Student: Which surface of the target does this binder cover?

Tutor: It covers a helix face and the neighbouring strand edge of a DUF4440 domain-containing protein from Cytophagales.

Student: Here is the target sequence: MKSLLIPYCTLLSFVALAQQAPSKSQQEVQHTIITVFEALSNRDSVSLRNNCTTDVRFYEYGESWTIDTLIHRAIIKNTATDFKRTNKFEFINTTIKGDVAWATYNLTSTITSNGNERVVNWNETVILLRERKQWKLAVLQSTRVGK

And here is the starting minibinder, 94 residues long: MDKLFLEVVKKIKELKNLEFIELEEEEVEESDKDITISSLKIKLGNYLIEIIHRTNRGEYFRLMVFNQKKKKQTVYAGIKKEKVLKIAKKASKE

Predicted starting complex, target first:
């Protein structure tokens, strides 16, 4: 007789799982994130800087990089003539609290360089600040997955 | 006018189970150049899809795919029209 009280919780759980497509505001935040990675794909340092705060920090491979370090390593030193990068984002959440936002996502990058194609997977967390009505990347924390 | 985008729209119209939601075109000025930003929002079965192109991005598209059953959002950035159409065609059959 002790198991008779379970049914109520199950029904509430199904109602709570109704999901919506990302809102307009959430898509604006995601746009900045995607544009940063498109800037890397296009080796476009101007677009990269325009979508980041002045003192943005990138945490990669246990290191802390400035935007100048990222530009040097990913754009200036990237000399392969067949370079191509495409990015696939699986957004887990996008949260907005006033002029601060954060997002978490799985990223799959497909990279062609020097005749080879490789696929790299990342788990990433980002913080964005809204400055003069534009969302800008302030912090990126990245962890490589499935080496 | 975004001719590459309209070519994709024409091919999308051939798909089964298609519902048009919204087709938008916006002209903006960036760095003293006129840029057209085009967006097509559609429903294909269980998928909500947005196809975006900017005339200053050459042949590359952005594609947002939302699976309404699984509640999963995927965004493809830097893909060509052939992959856009392939993903849309697969979604129309699911």
């Amino acid at each position: 007789m002790k198991s008779l009280l379970i049914p109520y919780c199950t029904l509430l759980s199904f109602v709570a799982l109704a999901q919506q497509a990302p809102s307009k505001s959430q898509q604006e935040v995601q746009h900045t994130i995607i544009t940063v990675f498109e800037a890397l794909s296009n080796r476009d340092s101007v677009s990269l800087r325009n979508n980041c705060t002045t003192d943005v920090r990138f945490y990669e491979y246990g290191e802390s990089w400035t935007i100048d370090t990222l530009i040097h390593r990913a754009i200036i030193k990237n000399t392969a003539t067949d370079f191509k990068r495409t990015n696939k984002f699986e957004f887990i959440n996008t949260t907005i609290k006033g002029d601060v936002a954060w997002a978490t996502y799985n990223l799959t990058s497909t990279i062609t360089s020097n005749g080879n194609e490789r696929v790299v997977n990342w788990n990433e967390t980002v913080i964005l600040l809204r400055e003069r009505k534009q969302w800008k990347l302030a912090v990126l924390q990245s962890t490589r997955v499935g080496k | 006018m975004d001719k590459l985008f309209l070519e994709v729209v024409k091919k999308i119209k051939e798909l089964k189970n298609l519902e048009f939601i919204e087709l938008e075109e916006e002209e903006v000025e960036e760095s003293d150049k006129d840029i057209t930003i085009s967006s097509l929002k559609i429903k294909l079965g269980n998928y909500l899809i947005e196809i975006i192109h900017r005339t200053n991005r050459g042949e590359y598209f952005r594609l947002m795919v939302f699976n309404q059953k699984k509640k999963k959002q995927t965004v493809y950035a830097g893909i060509k029209k052939e992959k856009v159409l392939k993903i849309a065609k697969k979604a129309s059959k699911e």

How are substitutions judged?

Tutor: All structures and outcomes come from a model's prediction of the interface, not from measurement. Each trial is compared with the baseline, the best design so far.

Student: What does S31D/S39T do to the starting binder?

Tutor: By the model, it makes binding more likely, and both substitutions enter the baseline. Binder S31, in a loop, has no steady partner, whereas D31 hydrogen-bonds to target N50. Position 39 stays out of contact. Elsewhere, binder E50 and R54 gain hydrogen bonds to target Q27 and H31, and binder M64 meets target P22. The aspartate is the plausible contributor, though it is not tested alone.

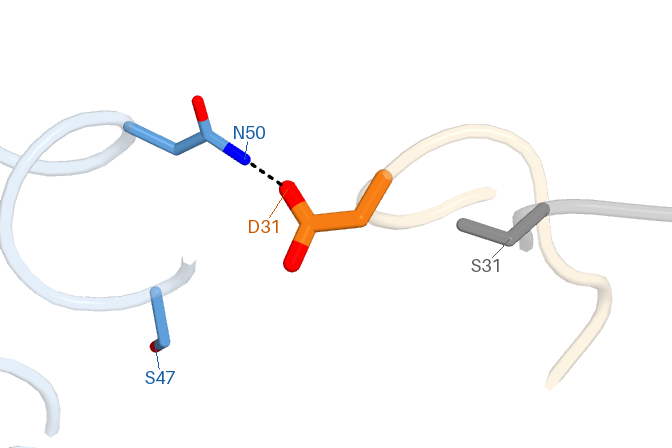
S31D near target S47 and N50, with the old binder laid onto the new pose, the old side chain gray, the new one orange and target residues blue. Only one of the repeated predictions is pictured each time, with dashes for its possible hydrogen bonds; only those that persist from model to model count as bonds in the text.

Student: What about E30D/R62K?

Tutor: That variant is predicted to be far less likely to bind. Binder R62, on strand 4, hydrogen-bonds to target H31, rests against I34 and forms a salt bridge with E38. Lysine loses the bridge, while binder D30 gives up a faint contact with H31. The recently gained contacts of binder E50, R54 and M64 also vanish.

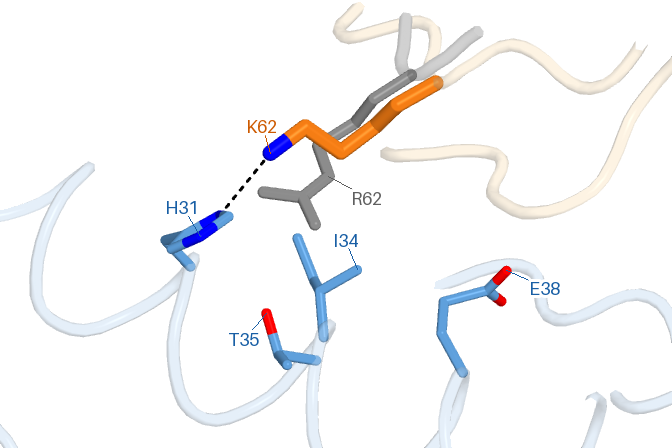
R62K beside target H31, I34, T35 and E38.

Student: And E50D alone?

Tutor: The modelled chance of binding is about the same, so E50 stays. On strand 3, the shorter aspartate only grazes target Q27, and binder M64 moves its contact from target P22 to Q27. The lost hydrogen bond to Q27 seems dispensable here.

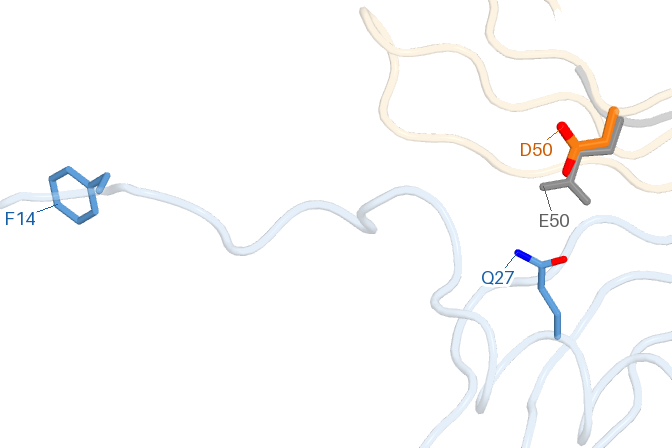
E50D with target F14 and Q27.

Student: How does E50R/R54Q fare?

Tutor: Binding becomes far less likely, by the model. Binder R50 still hydrogen-bonds to target Q27, but Q54, on the same strand, only brushes target H31, where arginine lies close and donates a hydrogen bond. Binder M64 and F66 also lose touch with target P22. Either substitution could be responsible.

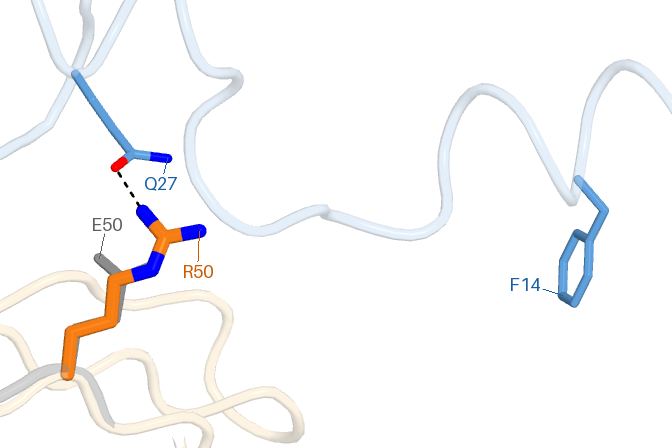
E50R with target F14 and Q27.

Student: What happens with K41N?

Tutor: The model finds it less likely to bind. Neither residue at this strand 2 position contacts the target steadily, yet the hydrogen bonds from binder E50 and R54 to target Q27 and H31 disappear. That suggests an indirect effect on the neighbouring strand.

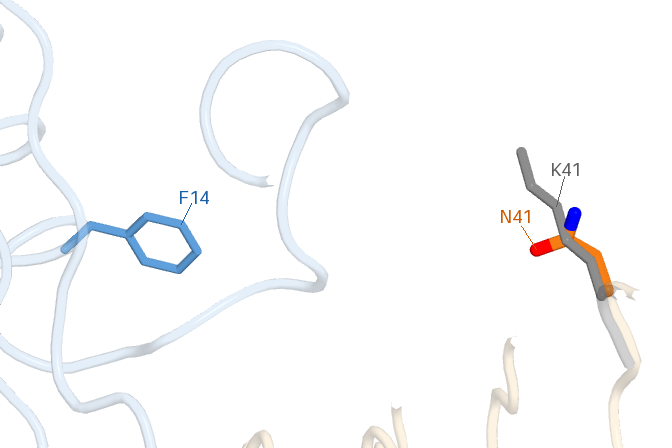
K41N shown with target F14.

Student: And K41R/Q73L?

Tutor: This pair is far less likely to bind in the prediction. Binder Q73, on strand 5, lies against target P22 and F91, hydrogen-bonds to Q30 and pairs its backbone with F91. Leucine, lacking a polar tip, keeps only the F91 contacts. Binder R41 reaches target F14, but the pose shifts, and binder R57 swaps its salt bridge from target E38 to D44.

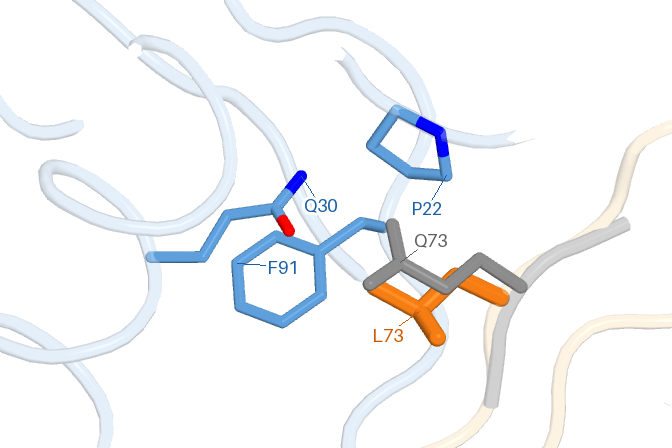
Q73L among target P22, Q30 and F91.

Student: What comes of R62M/K71W?

Tutor: A design far less likely to bind, by the model, which cannot place it reliably. In the baseline, binder R62 engages the target helix and K71 touches target Q20. Methionine cannot form a salt bridge with target E38, a plausible cost, but the bulky tryptophan may contribute too.

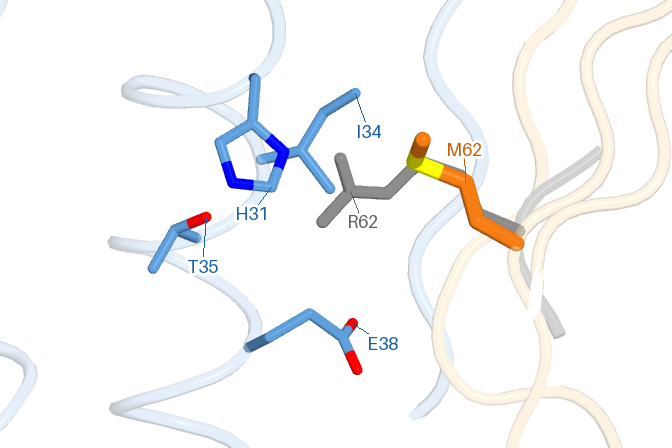
R62M with target H31, I34, T35 and E38.

Student: How about E50Q/T74I?

Tutor: It is more likely to bind, according to the model, and both substitutions join the baseline. Binder Q50 keeps the hydrogen bond to target Q27. On strand 5, binder T74 touches target K88, while I74 also reaches E90. Isoleucine suits strands and may cover the hydrocarbon stems of those charged side chains, though the credit cannot be separated from Q50. The gain comes despite binder R54 losing its hydrogen bond to target H31.

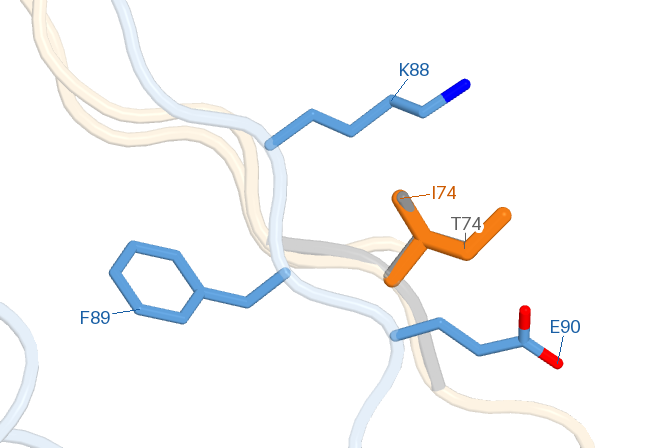
T74I beside target K88, F89 and E90.

Student: What does M64F/Q73Y do?

Tutor: It leaves the design far less likely to bind, by the model. Binder position 64 trades target P22 for I34. Binder Y73 retains glutamine's side-chain partners but loses the backbone hydrogen bond with target F91. The larger rings may disturb the pairing between binder and target strands.

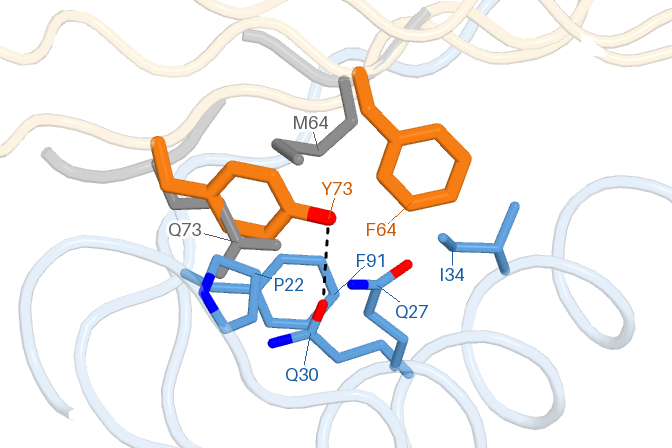
M64F/Q73Y among target P22, Q27, Q30, I34 and F91.

Student: And D31G/Q73R?

Tutor: Binding is predicted to be far less likely. Glycine drops the hydrogen bond to target N50. Binder R73 still reaches target P22 and Q30 but leaves F91, backbone bond included. The pose shifts, and binder R57 loses its salt bridge with target E38, so several regions suffer together.

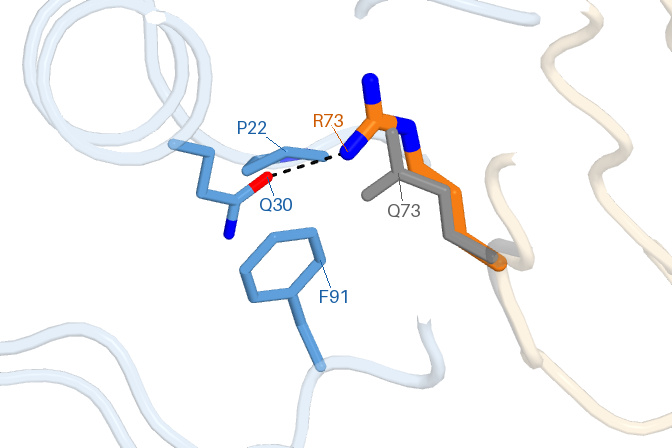
Q73R with target P22, Q30 and F91, the old binder laid onto the new pose.

Student: What is the outcome for L48V/Q73D?

Tutor: By the model, it is far less likely to bind. Binder V48 loses only a marginal contact with target A21, and D73 keeps glutamine's partners, although neighbouring K72 no longer lies against target E90. These contacts hardly explain so large a drop. Partly burying a charge at position 73 is one possible cost.

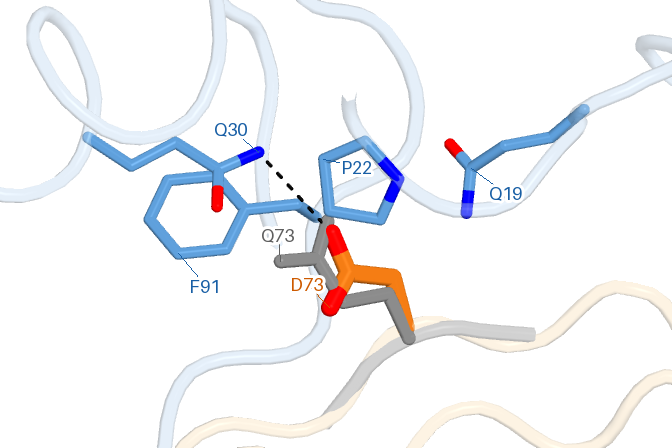
Q73D amid target Q19, P22, Q30 and F91.

Student: And for L48K/V75P?

Tutor: The model rates it far less likely to bind and finds no dependable arrangement. Binder V75 nestles against target I34 and F91 and pairs its backbone with F89. Proline lacks the backbone amide hydrogen and distorts strands, so it probably breaks that pairing. Lysine in place of the hydrophobic L48 could also hurt.

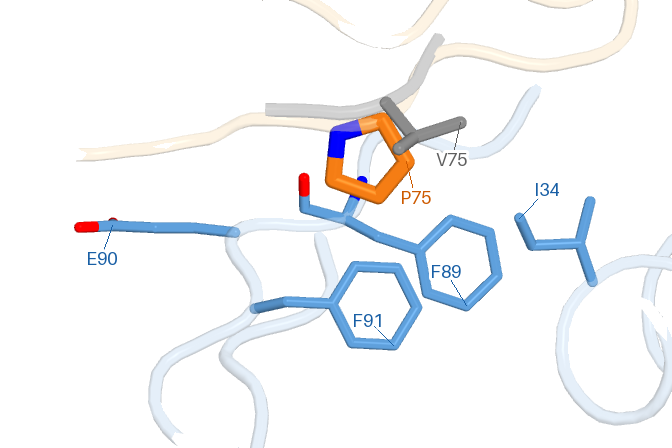
V75P with target I34, F89, E90 and F91, the variant laid onto the earlier design's pose.

Student: What follows from M64A/K72E?

Tutor: Binding is less likely in the model. Binder K72, on strand 5, forms a salt bridge with target E90, and glutamate puts like charges together instead. Binder A64 also loses methionine's contact with target P22. Both repulsion and lost packing are reasonable explanations.

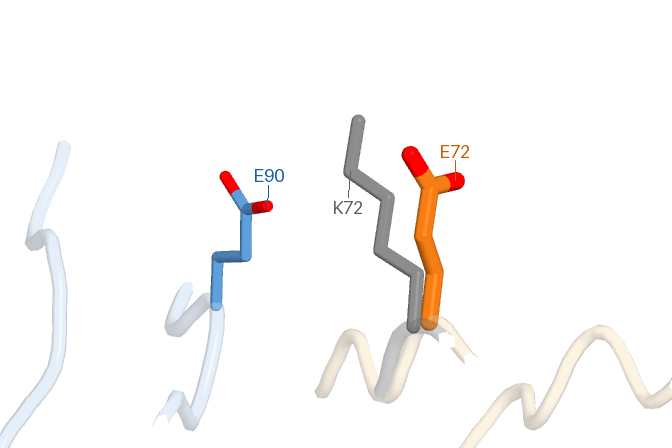
K72E next to target E90.

Student: What about Y60K?

Tutor: It is about as likely to bind as the baseline, by the model, and is not kept. In this binder loop, tyrosine skims target K84 and lysine skims target N42. Neither appears to contribute much.

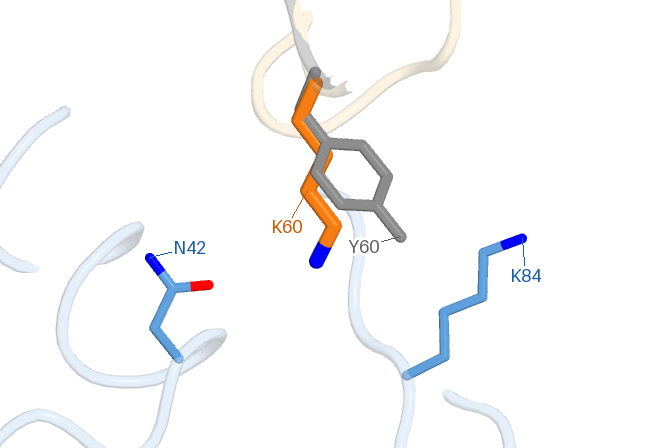
Y60K with target N42 and K84.

Student: How does R57K/A77K turn out?

Tutor: Far less likely to bind, the model indicates, with no trustworthy placement. In the baseline, binder R57 forms a salt bridge with target E38, and binder A77 pairs its backbone with target N87. A long lysine may not fit where alanine sits, but the change at 57 may matter too.

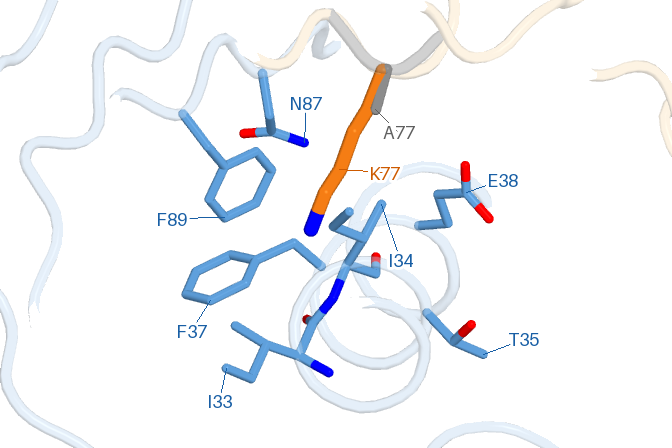
A77K with target residues including I34, F37, E38, N87 and F89, the variant laid onto the earlier design's pose.

Student: And K72H/Y76D?

Tutor: The predicted likelihood of binding falls. Binder H72 still touches target E90, but a hydrogen bond replaces the salt bridge. Binder D76 contacts target K88, as tyrosine does, with a smaller side chain. Placing an acid near that lysine apparently does not make up for what is lost.

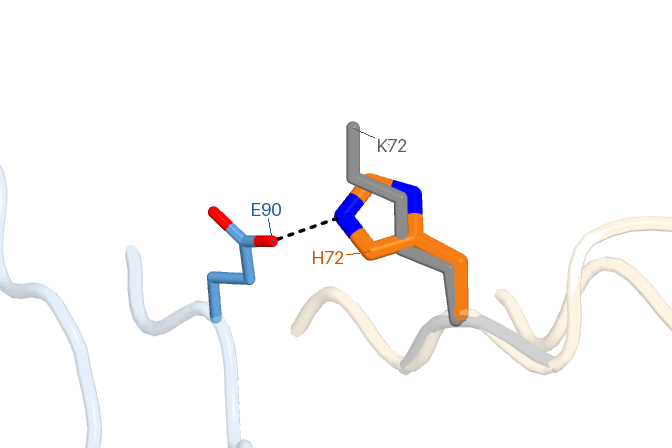
K72H next to target E90.

Student: What does R62K do by itself?

Tutor: Alone, it makes the design far less likely to bind, by the model. Binder K62 keeps the contacts with target H31 and I34 but again loses the salt bridge with E38. Since the charge is unchanged, arginine's longer reach and broad guanidinium group are probably what this site needs.

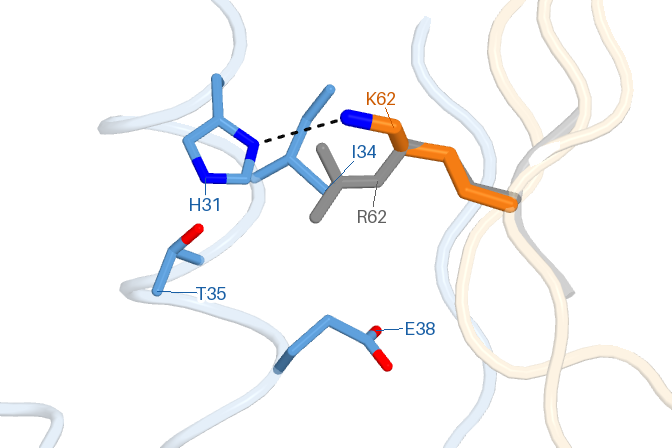
R62K as a single substitution, with target H31, I34, T35 and E38.

Student: And N56R?

Tutor: The model favors it as more likely to bind, and it becomes the baseline. Binder N56, in a loop, has no steady target contact, whereas arginine reaches target D44 to form a salt bridge. Binder R62 also gains a hydrogen bond to target T35. The gain belongs to this substitution, probably through the new charge pair.

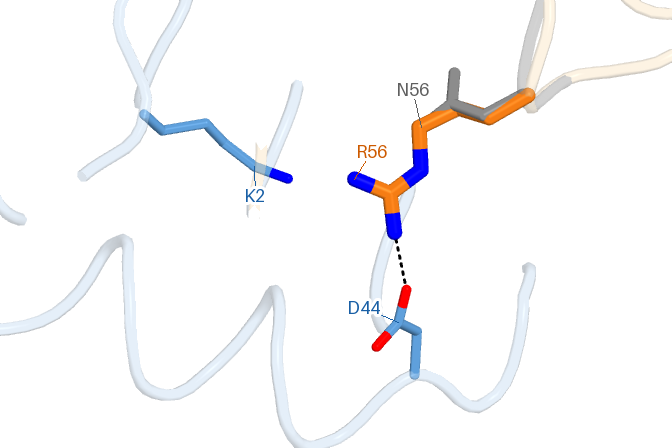
N56R with target K2 and D44, the old binder laid onto the new pose.

Student: Which design is best overall?

Tutor: The one carrying S31D/S39T/E50Q/N56R/T74I. By the model, it is far more likely to bind than the start, and its interface is predicted with confidence.

Its sequence is: MDKLFLEVVKKIKELKNLEFIELEEEEVEEDDKDITISTLKIKLGNYLIQIIHRTRRGEYFRLMVFNQKKKKQIVYAGIKKEKVLKIAKKASKE

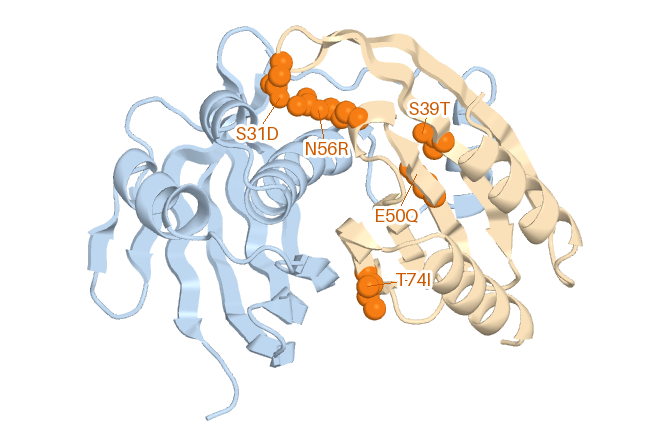
The whole final complex, with the target pale blue, the binder pale orange and side chains that differ from the start as orange spheres.

Student: So what does this target want from a binder?

Tutor: The predictions favor a strand paired along the target's strand edge, with binder Q73, V75 and A77 bonding to the backbones of target F91, F89 and N87. Position 73 seems to want a neutral, polar side chain that reaches target Q30. Every replacement fares far worse, though always alongside another substitution. Valine at 75 supplies hydrophobic contact with target I34 and F91. On the strand's other face, binder I74 and Y76 cover target K88, and binder K72 pairs with target E90.

Against the helix, the clearest preference is arginine at binder position 62, bridging to target E38. Arginine at 56 adds a partner for target D44. Binder D31 and Q50, each gained as part of a pair, offer hydrogen bonds to target N50 and Q27.

The predictions argue against lysine at binder position 62 and asparagine at 41, even though the latter has no steady target contact. With less certainty, since the substitutions come in pairs, they also disfavor proline in the pairing strand, a long side chain at 77 and an acid facing target E90.